# Side-chain swaps in a minibinder against phosphocarrier protein NPr

A histidine on a loop just ahead of a helix was the landmark of the site examined on NPr, a phosphocarrier protein from Gammaproteobacteria. Every structure and binding outcome below came from prediction, and none was measured.

Target sequence: MLKEVVRISNQHGIHARPAGVLAKACAQYQSRIEMIYEGKVIKGKSIMSILGAGIKGRGSLEIICSGSDEQEAMAKLKVLFADGFGFD

Starting minibinder, 89 residues: SPRMTRAEAKAELIRLLRALRRTTDPEERARIKARIHEVLVELLLLEVPERRESEEQYRAIDRRWIRYLPAVMALAEVGDDDDIDIDLD

The two are predicted to dock like this:
């Protein structure tokens, strides 16, 4: 199990397109991927869970990866959050 | 570039929803539901322009998809749960 806090660098948060990019990236891994945002537990492989969380820009969240490929999953997600999902 | 056009993705989604309504095997239903989720994500990514000309256009697409995704996911469950109709009113 890996836990890391990441910044949400994009200005408008995790709206529909970044949510789609995030869900698609998470789906590539066997690991369970969860995110914690303002006390909400988000299922990283579910676009509905991501959108339902209302993740705003310029904040932070915790990523939790558990599984055989947890290191690869965490590394990919950290790059996505650092790159701002191709926005801003 | 995406392998699938917007029209092809919409047609695939319709096919998958129809297949789900005709399928009773739980493992096959789970596989179809997972495929529906994948197609919905591809449709969303195909609809949002790579470069937007207006923040208002971008937010309008987001608002539409925030309403659209739950409705389609509820349809993916329709064959198994009558309570979905009550929640969609």
């Amino acid at each position: 199990m890996l836990k890391e806090v990441v910044r949400i660098s994009n200005q408008h948060g995790i709206h529909a397109r970044p949510a789609g990019v995030l869900a698609k990236a998470c789906a590539q891994y066997q690991s369970r991927i969860e995110m914690i945002y303002e006390g909400k537990v988000i299922k990283g492989k579910s676009i509905m869970s991501i959108l339902g969380a209302g993740i705003k820009g310029r904040g932070s969240l915790e990523i939790i990866c558990s599984g055989s490929d947890e290191q690869e999953a965490m590394a990919k997600l950290k790059v996505l959050f650092a790159d701002g999902f191709g926005f801003d | 570039s995406p392998r699938m056009t917007r029209a092809e993705a919409k047609a695939e989604l319709i096919r998958l929803l129809r297949a789900l309504r005709r399928t009773t095997d739980p493992e096959e239903r789970a596989r179809i539901k997972a495929r529906i989720h994948e197609v919905l994500v591809e449709l969303l990514l195909l609809e949002v322009p790579e470069r937007r000309e207006s923040e208002e256009q971008y937010r309008a697409i987001d608002r539409r998809w925030i309403r659209y995704l739950p409705a389609v996911m509820a349809l993916a469950e329709v064959g198994d749960d009558d309570d979905i109709d009550i929640d969609l009113d």

The binder's second and third helices lay against this histidine, target His15, and the helical surface bearing target Ala16, Arg17, Gly20, Lys24, Ile47 and Met48. Each variant was made from and compared with the baseline, the best design up to that point.

(1) L44M with E55W was predicted to be detrimental to binding. Binder Leu44 in helix 2 had rested on target Ala16 and Arg17, and Glu55 in helix 3 had hydrogen-bonded to target His12. The variant could not be placed reliably, so neither swap could be singled out.

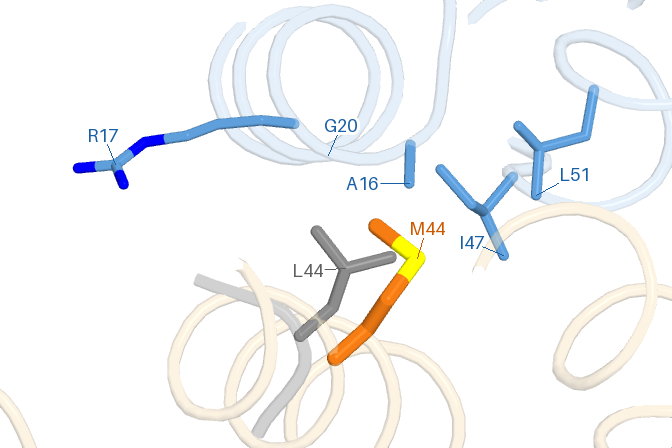
L44M, with the old side chain in gray, the new in orange, and target Ala16, Arg17, Gly20, Ile47 and Leu51 in blue. Only one of the repeated predictions is pictured each time, with dashes for its possible hydrogen bonds; some don't hold up in repeat predictions, and the text doesn't count them.

(2) Modeling placed V41E far below the baseline. Binder Val41 in helix 2 had covered target Gly20 and Ile47. No dependable binding geometry emerged, plausibly because a longer, charged side chain was costly to bury against this nonpolar patch.

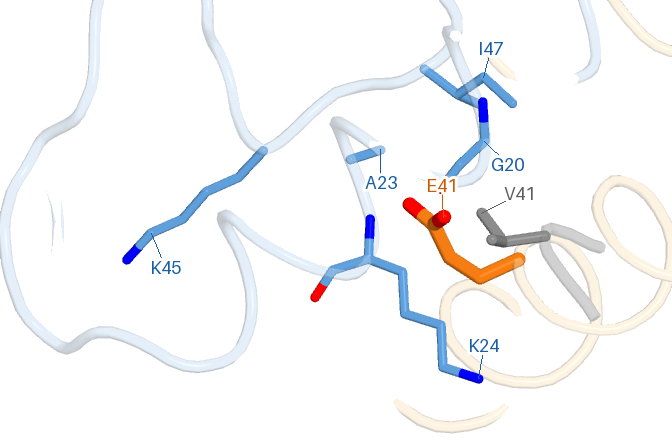
V41E laid onto the earlier design's pose, near target Gly20, Lys24 and Ile47.

(3) Predicted binding by H37E far surpassed that of the baseline, and the swap was kept. Binder His37 in helix 2 had touched target Ile47 and hydrogen-bonded to its backbone. Glutamate bonded to target Ser46 and the backbones of Ile47 and Met48, packing against them as well. The start of a helix exposes backbone NH groups, which probably suited the carboxylate here.

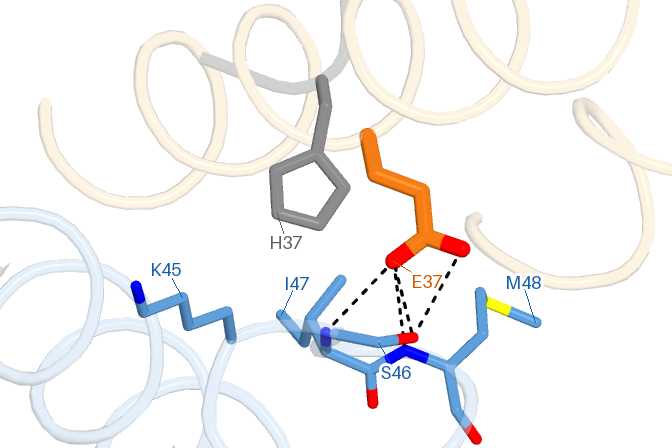
H37E beside target Ser46, Ile47 and Met48.

(4) Following R52F and L69V, the complex was computed to be more stable, and both were carried forward. Binder loop residue Arg52 had lacked a consistent partner, whereas phenylalanine met target Phe87. In helix 3, the shorter Val69 exchanged target Ile47 for Met48 and Leu51. Either nonpolar pairing could have supplied the gain.

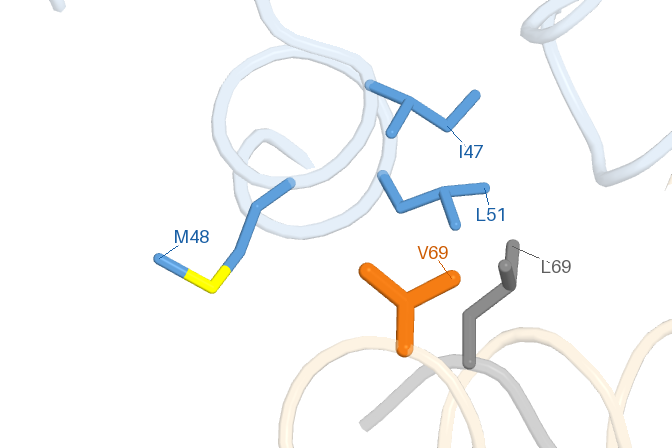
L69V beside target Ile47, Met48 and Leu51.

(5) When V41D and L45D were modeled, the complex was greatly destabilized. These helix 2 positions had together covered target Arg17, Gly20, Lys24 and Ile47, and the variant found no convincing pose. The cost of stripping water from the aspartates probably outweighed any attraction to the nearby positive charges.

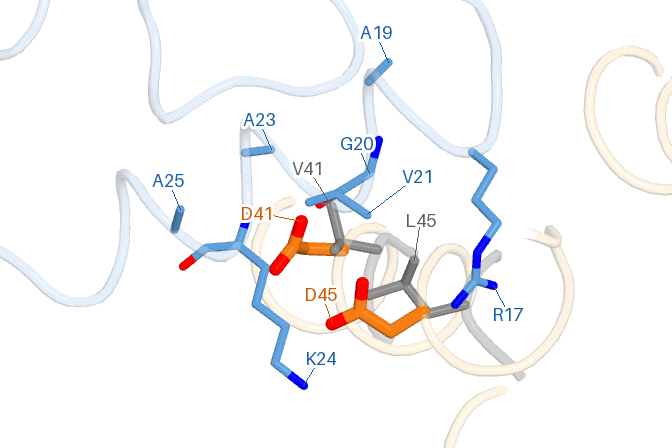
V41D and L45D laid onto the earlier design's pose, near target Arg17, Gly20 and Lys24.

(6) L44F looked like a step backward in the prediction. Binder Leu44 had contacted target Ala16, and the ring also reached Gly20, Ile47 and Leu51. However, binder Glu37 lost its hydrogen bonds to target Ser46 and Ile47, suggesting that the added bulk shifted the helix.

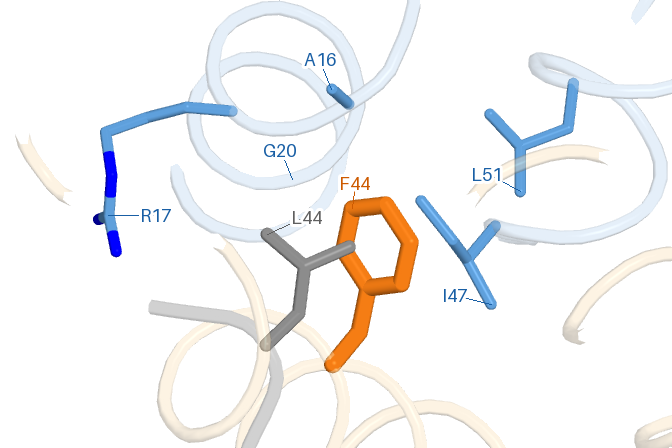
L44F among target Ala16, Gly20, Ile47 and Leu51.

(7) Y58R was predicted to benefit binding and joined the baseline. In binder helix 3, arginine lay against target His12 and His15 just as tyrosine had, so the contacts did not explain the gain.

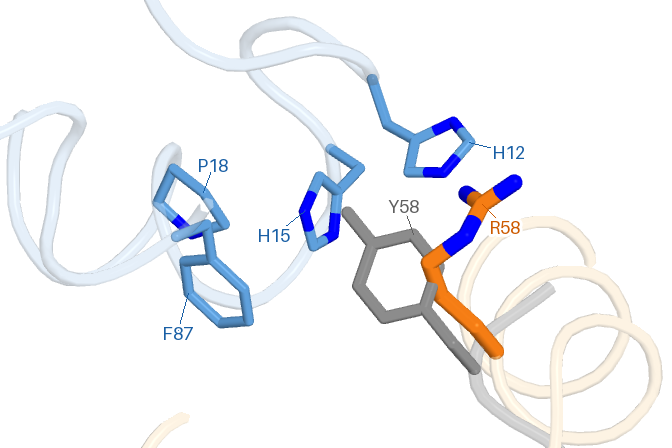
Y58R beside target His12, His15 and Phe87.

(8) The calculation ranked L45H below the baseline. Binder residue 45 kept its backbone hydrogen bond to target Arg17 but no longer covered Gly20, and binder Glu50 stopped packing against that arginine. A flat, polar ring probably fitted this surface less well than leucine.

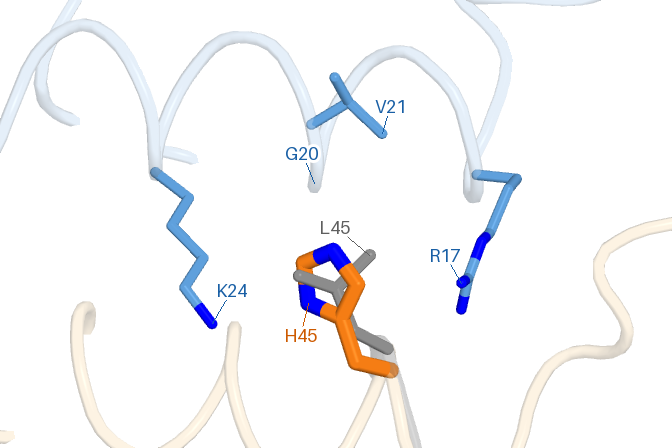
L45H beside target Arg17, Gly20 and Lys24.

(9) Predicted binding with W65L and V69F trailed that of the baseline. In helix 3, Leu65 only grazed target Ala16, which tryptophan had covered, while Phe69 added target Ile47 to its contacts. Binder Glu37 also lost its bond to the target Met48 backbone. Looser packing at 65 or crowding at 69 could have been responsible.

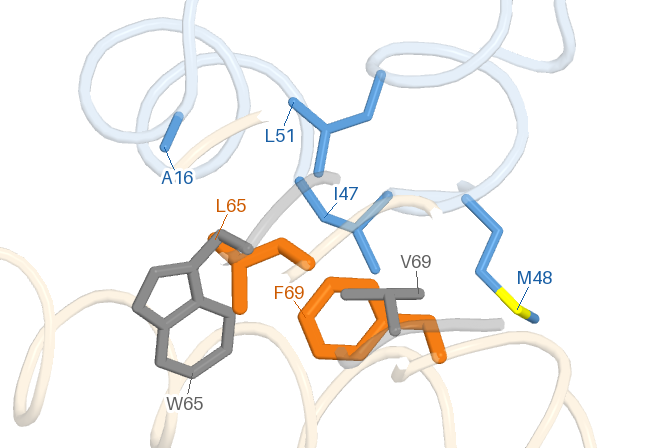
W65L and V69F with target Ala16, Ile47, Met48 and Leu51.

(10) After E37M and V48Q, the modeled complex was far less stable. Binder Glu37 had hydrogen-bonded to target Ser46, Ile47 and Met48, and binder loop residue Val48 had leaned on target Arg17. The swaps removed a carboxylate from one site and made the other polar, but their effects were not separable, and no reliable pose remained.

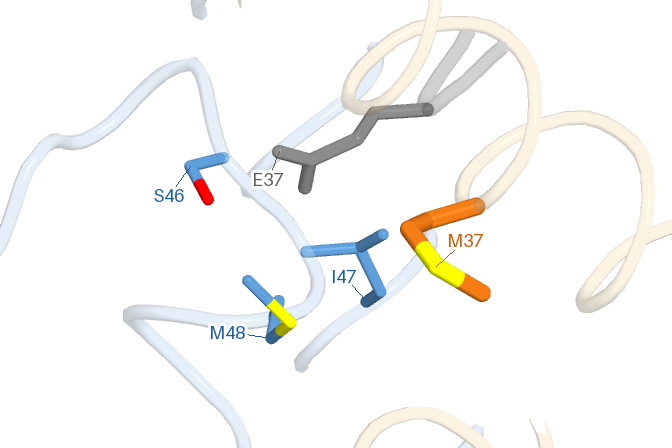
E37M laid onto the earlier design's pose, near target Ser46, Ile47 and Met48.

(11) When L44M was modeled alone, the complex was destabilized. Methionine touched target Ala16 and Ile47, as leucine had, so the contacts offered no explanation. The branched, less flexible leucine may simply have fitted better.

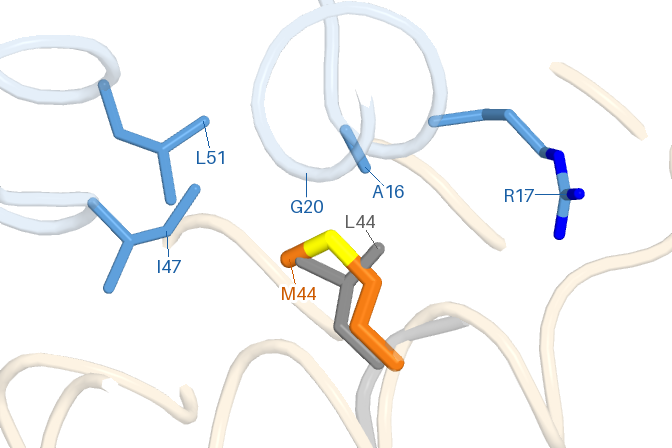
L44M among target Ala16, Arg17, Gly20 and Ile47.

(12) L44S with E55D appeared to be a large setback for predicted binding. Binder Asp55 preserved the hydrogen bond to target His12, whereas Ser44 lost target Ala16 and scarcely reached Ile47. Lost nonpolar packing at 44 was the likelier cause, although that swap was not tested alone.

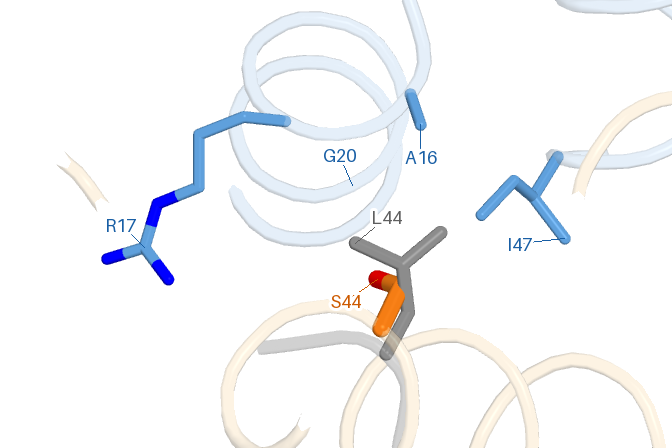
L44S among target Ala16, Arg17, Gly20 and Ile47.

(13) E37Y was predicted to be roughly neutral, and glutamate stayed. Tyrosine gave up the hydrogen bonds but lay across target Ser46, Ile47 and Met48, while binder Leu40 gained contact with target Ile47. Packing apparently compensated for the missing polar interactions.

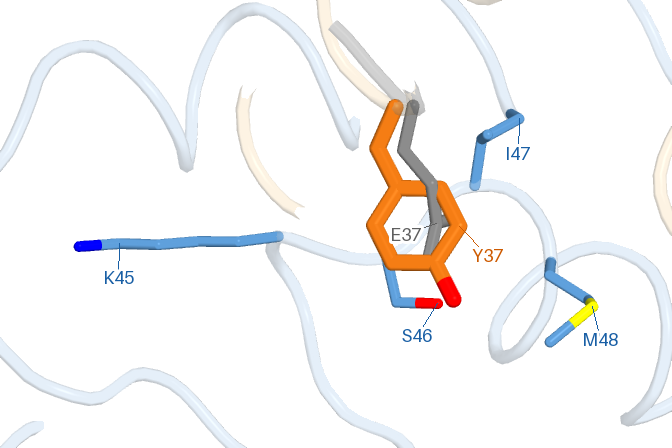
E37Y beside target Ser46, Ile47 and Met48.

(14) Modeling put E50Q about level with the baseline, which was retained. This binder loop residue traded its salt bridge with target Arg17 for a hydrogen bond, bonded to the backbones of target Phe85 and Gly86, and touched Phe87. These additions seemed only to offset the lost charge pairing.

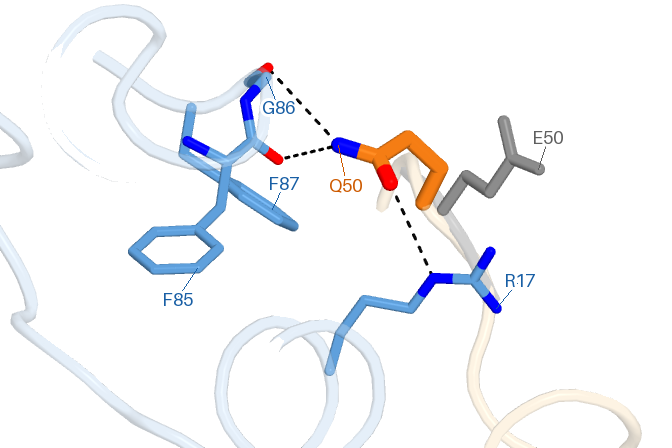
E50Q with target Arg17, Phe85, Gly86 and Phe87.

(15) Computed binding by P70F resembled that of the baseline, and the swap was not kept. Binder Pro70 in helix 3 had only brushed target Met48, whereas phenylalanine settled against target Met48 and Gly52. Binder Trp65 lost contact with target Ala16, perhaps canceling any benefit.

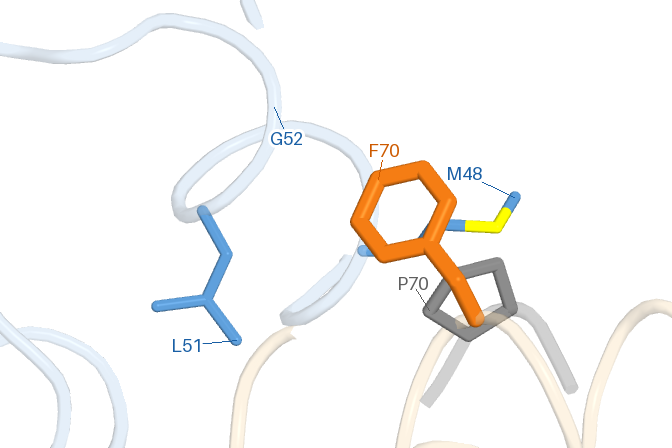
P70F beside target Met48, Leu51 and Gly52.

(16) Following R58S and I66W, the predicted complex was much less stable. Binder Ser58 lost target His12 and hardly reached His15. Also in helix 3, Trp66 pressed on target Leu51 and Gly52, where isoleucine had only skimmed Leu51. Either uncovering the histidines or adding bulk could have caused the decline.

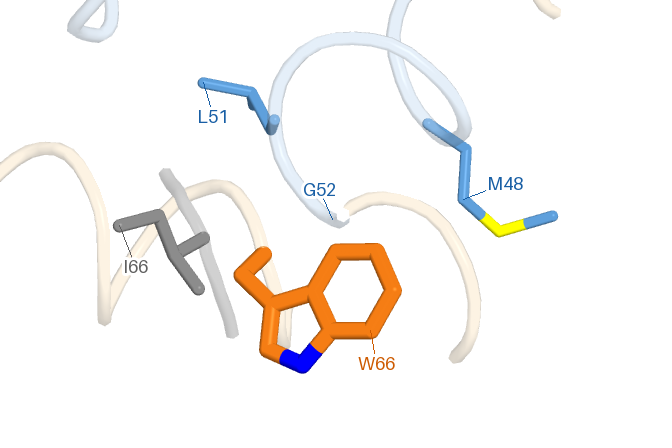
I66W beside target Met48, Leu51 and Gly52.

The best design overall was variant 7, carrying H37E, R52F, Y58R and L69V. It was predicted to bind far better than the start, with a confidently modeled interface.

Final sequence: SPRMTRAEAKAELIRLLRALRRTTDPEERARIKARIEEVLVELLLLEVPERFESEEQRRAIDRRWIRYVPAVMALAEVGDDDDIDIDLD

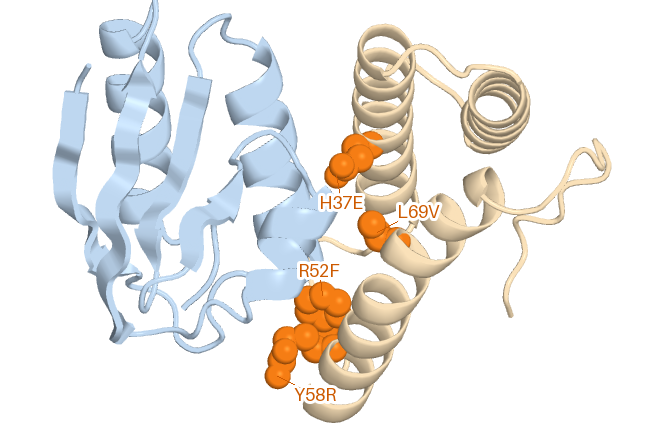
The whole final complex, with the target in pale blue, the binder in pale orange and side chains that differ from the start as orange spheres.

The predictions favored a nonpolar center of binder Val41, Leu44 and Leu45 over target Ala16, Gly20 and Ile47. Beside it, binder Trp65 covered target Ala16, and binder Val69 and Met73 met target Met48. Binder position 37 did best with a hydrogen-bonding glutamate or a broadly packing tyrosine against target Ser46 to Met48. Near target His12, His15 and Phe87, the favored design had arginine at 58 and phenylalanine at 52, the latter introduced only together with Val69. Acidic binder residues completed the interface, with Glu42, Glu50, Glu55 and Asp62 engaging target Lys24, Arg17, His12 and the Ala16 backbone, respectively, although glutamine served about as well at 50.

The predictions disfavored acidic or polar side chains in the center and every replacement tried for binder Leu44. Larger aromatic residues at binder positions 44, 66, 69 and 70 added contacts, yet none of those variants improved predicted binding.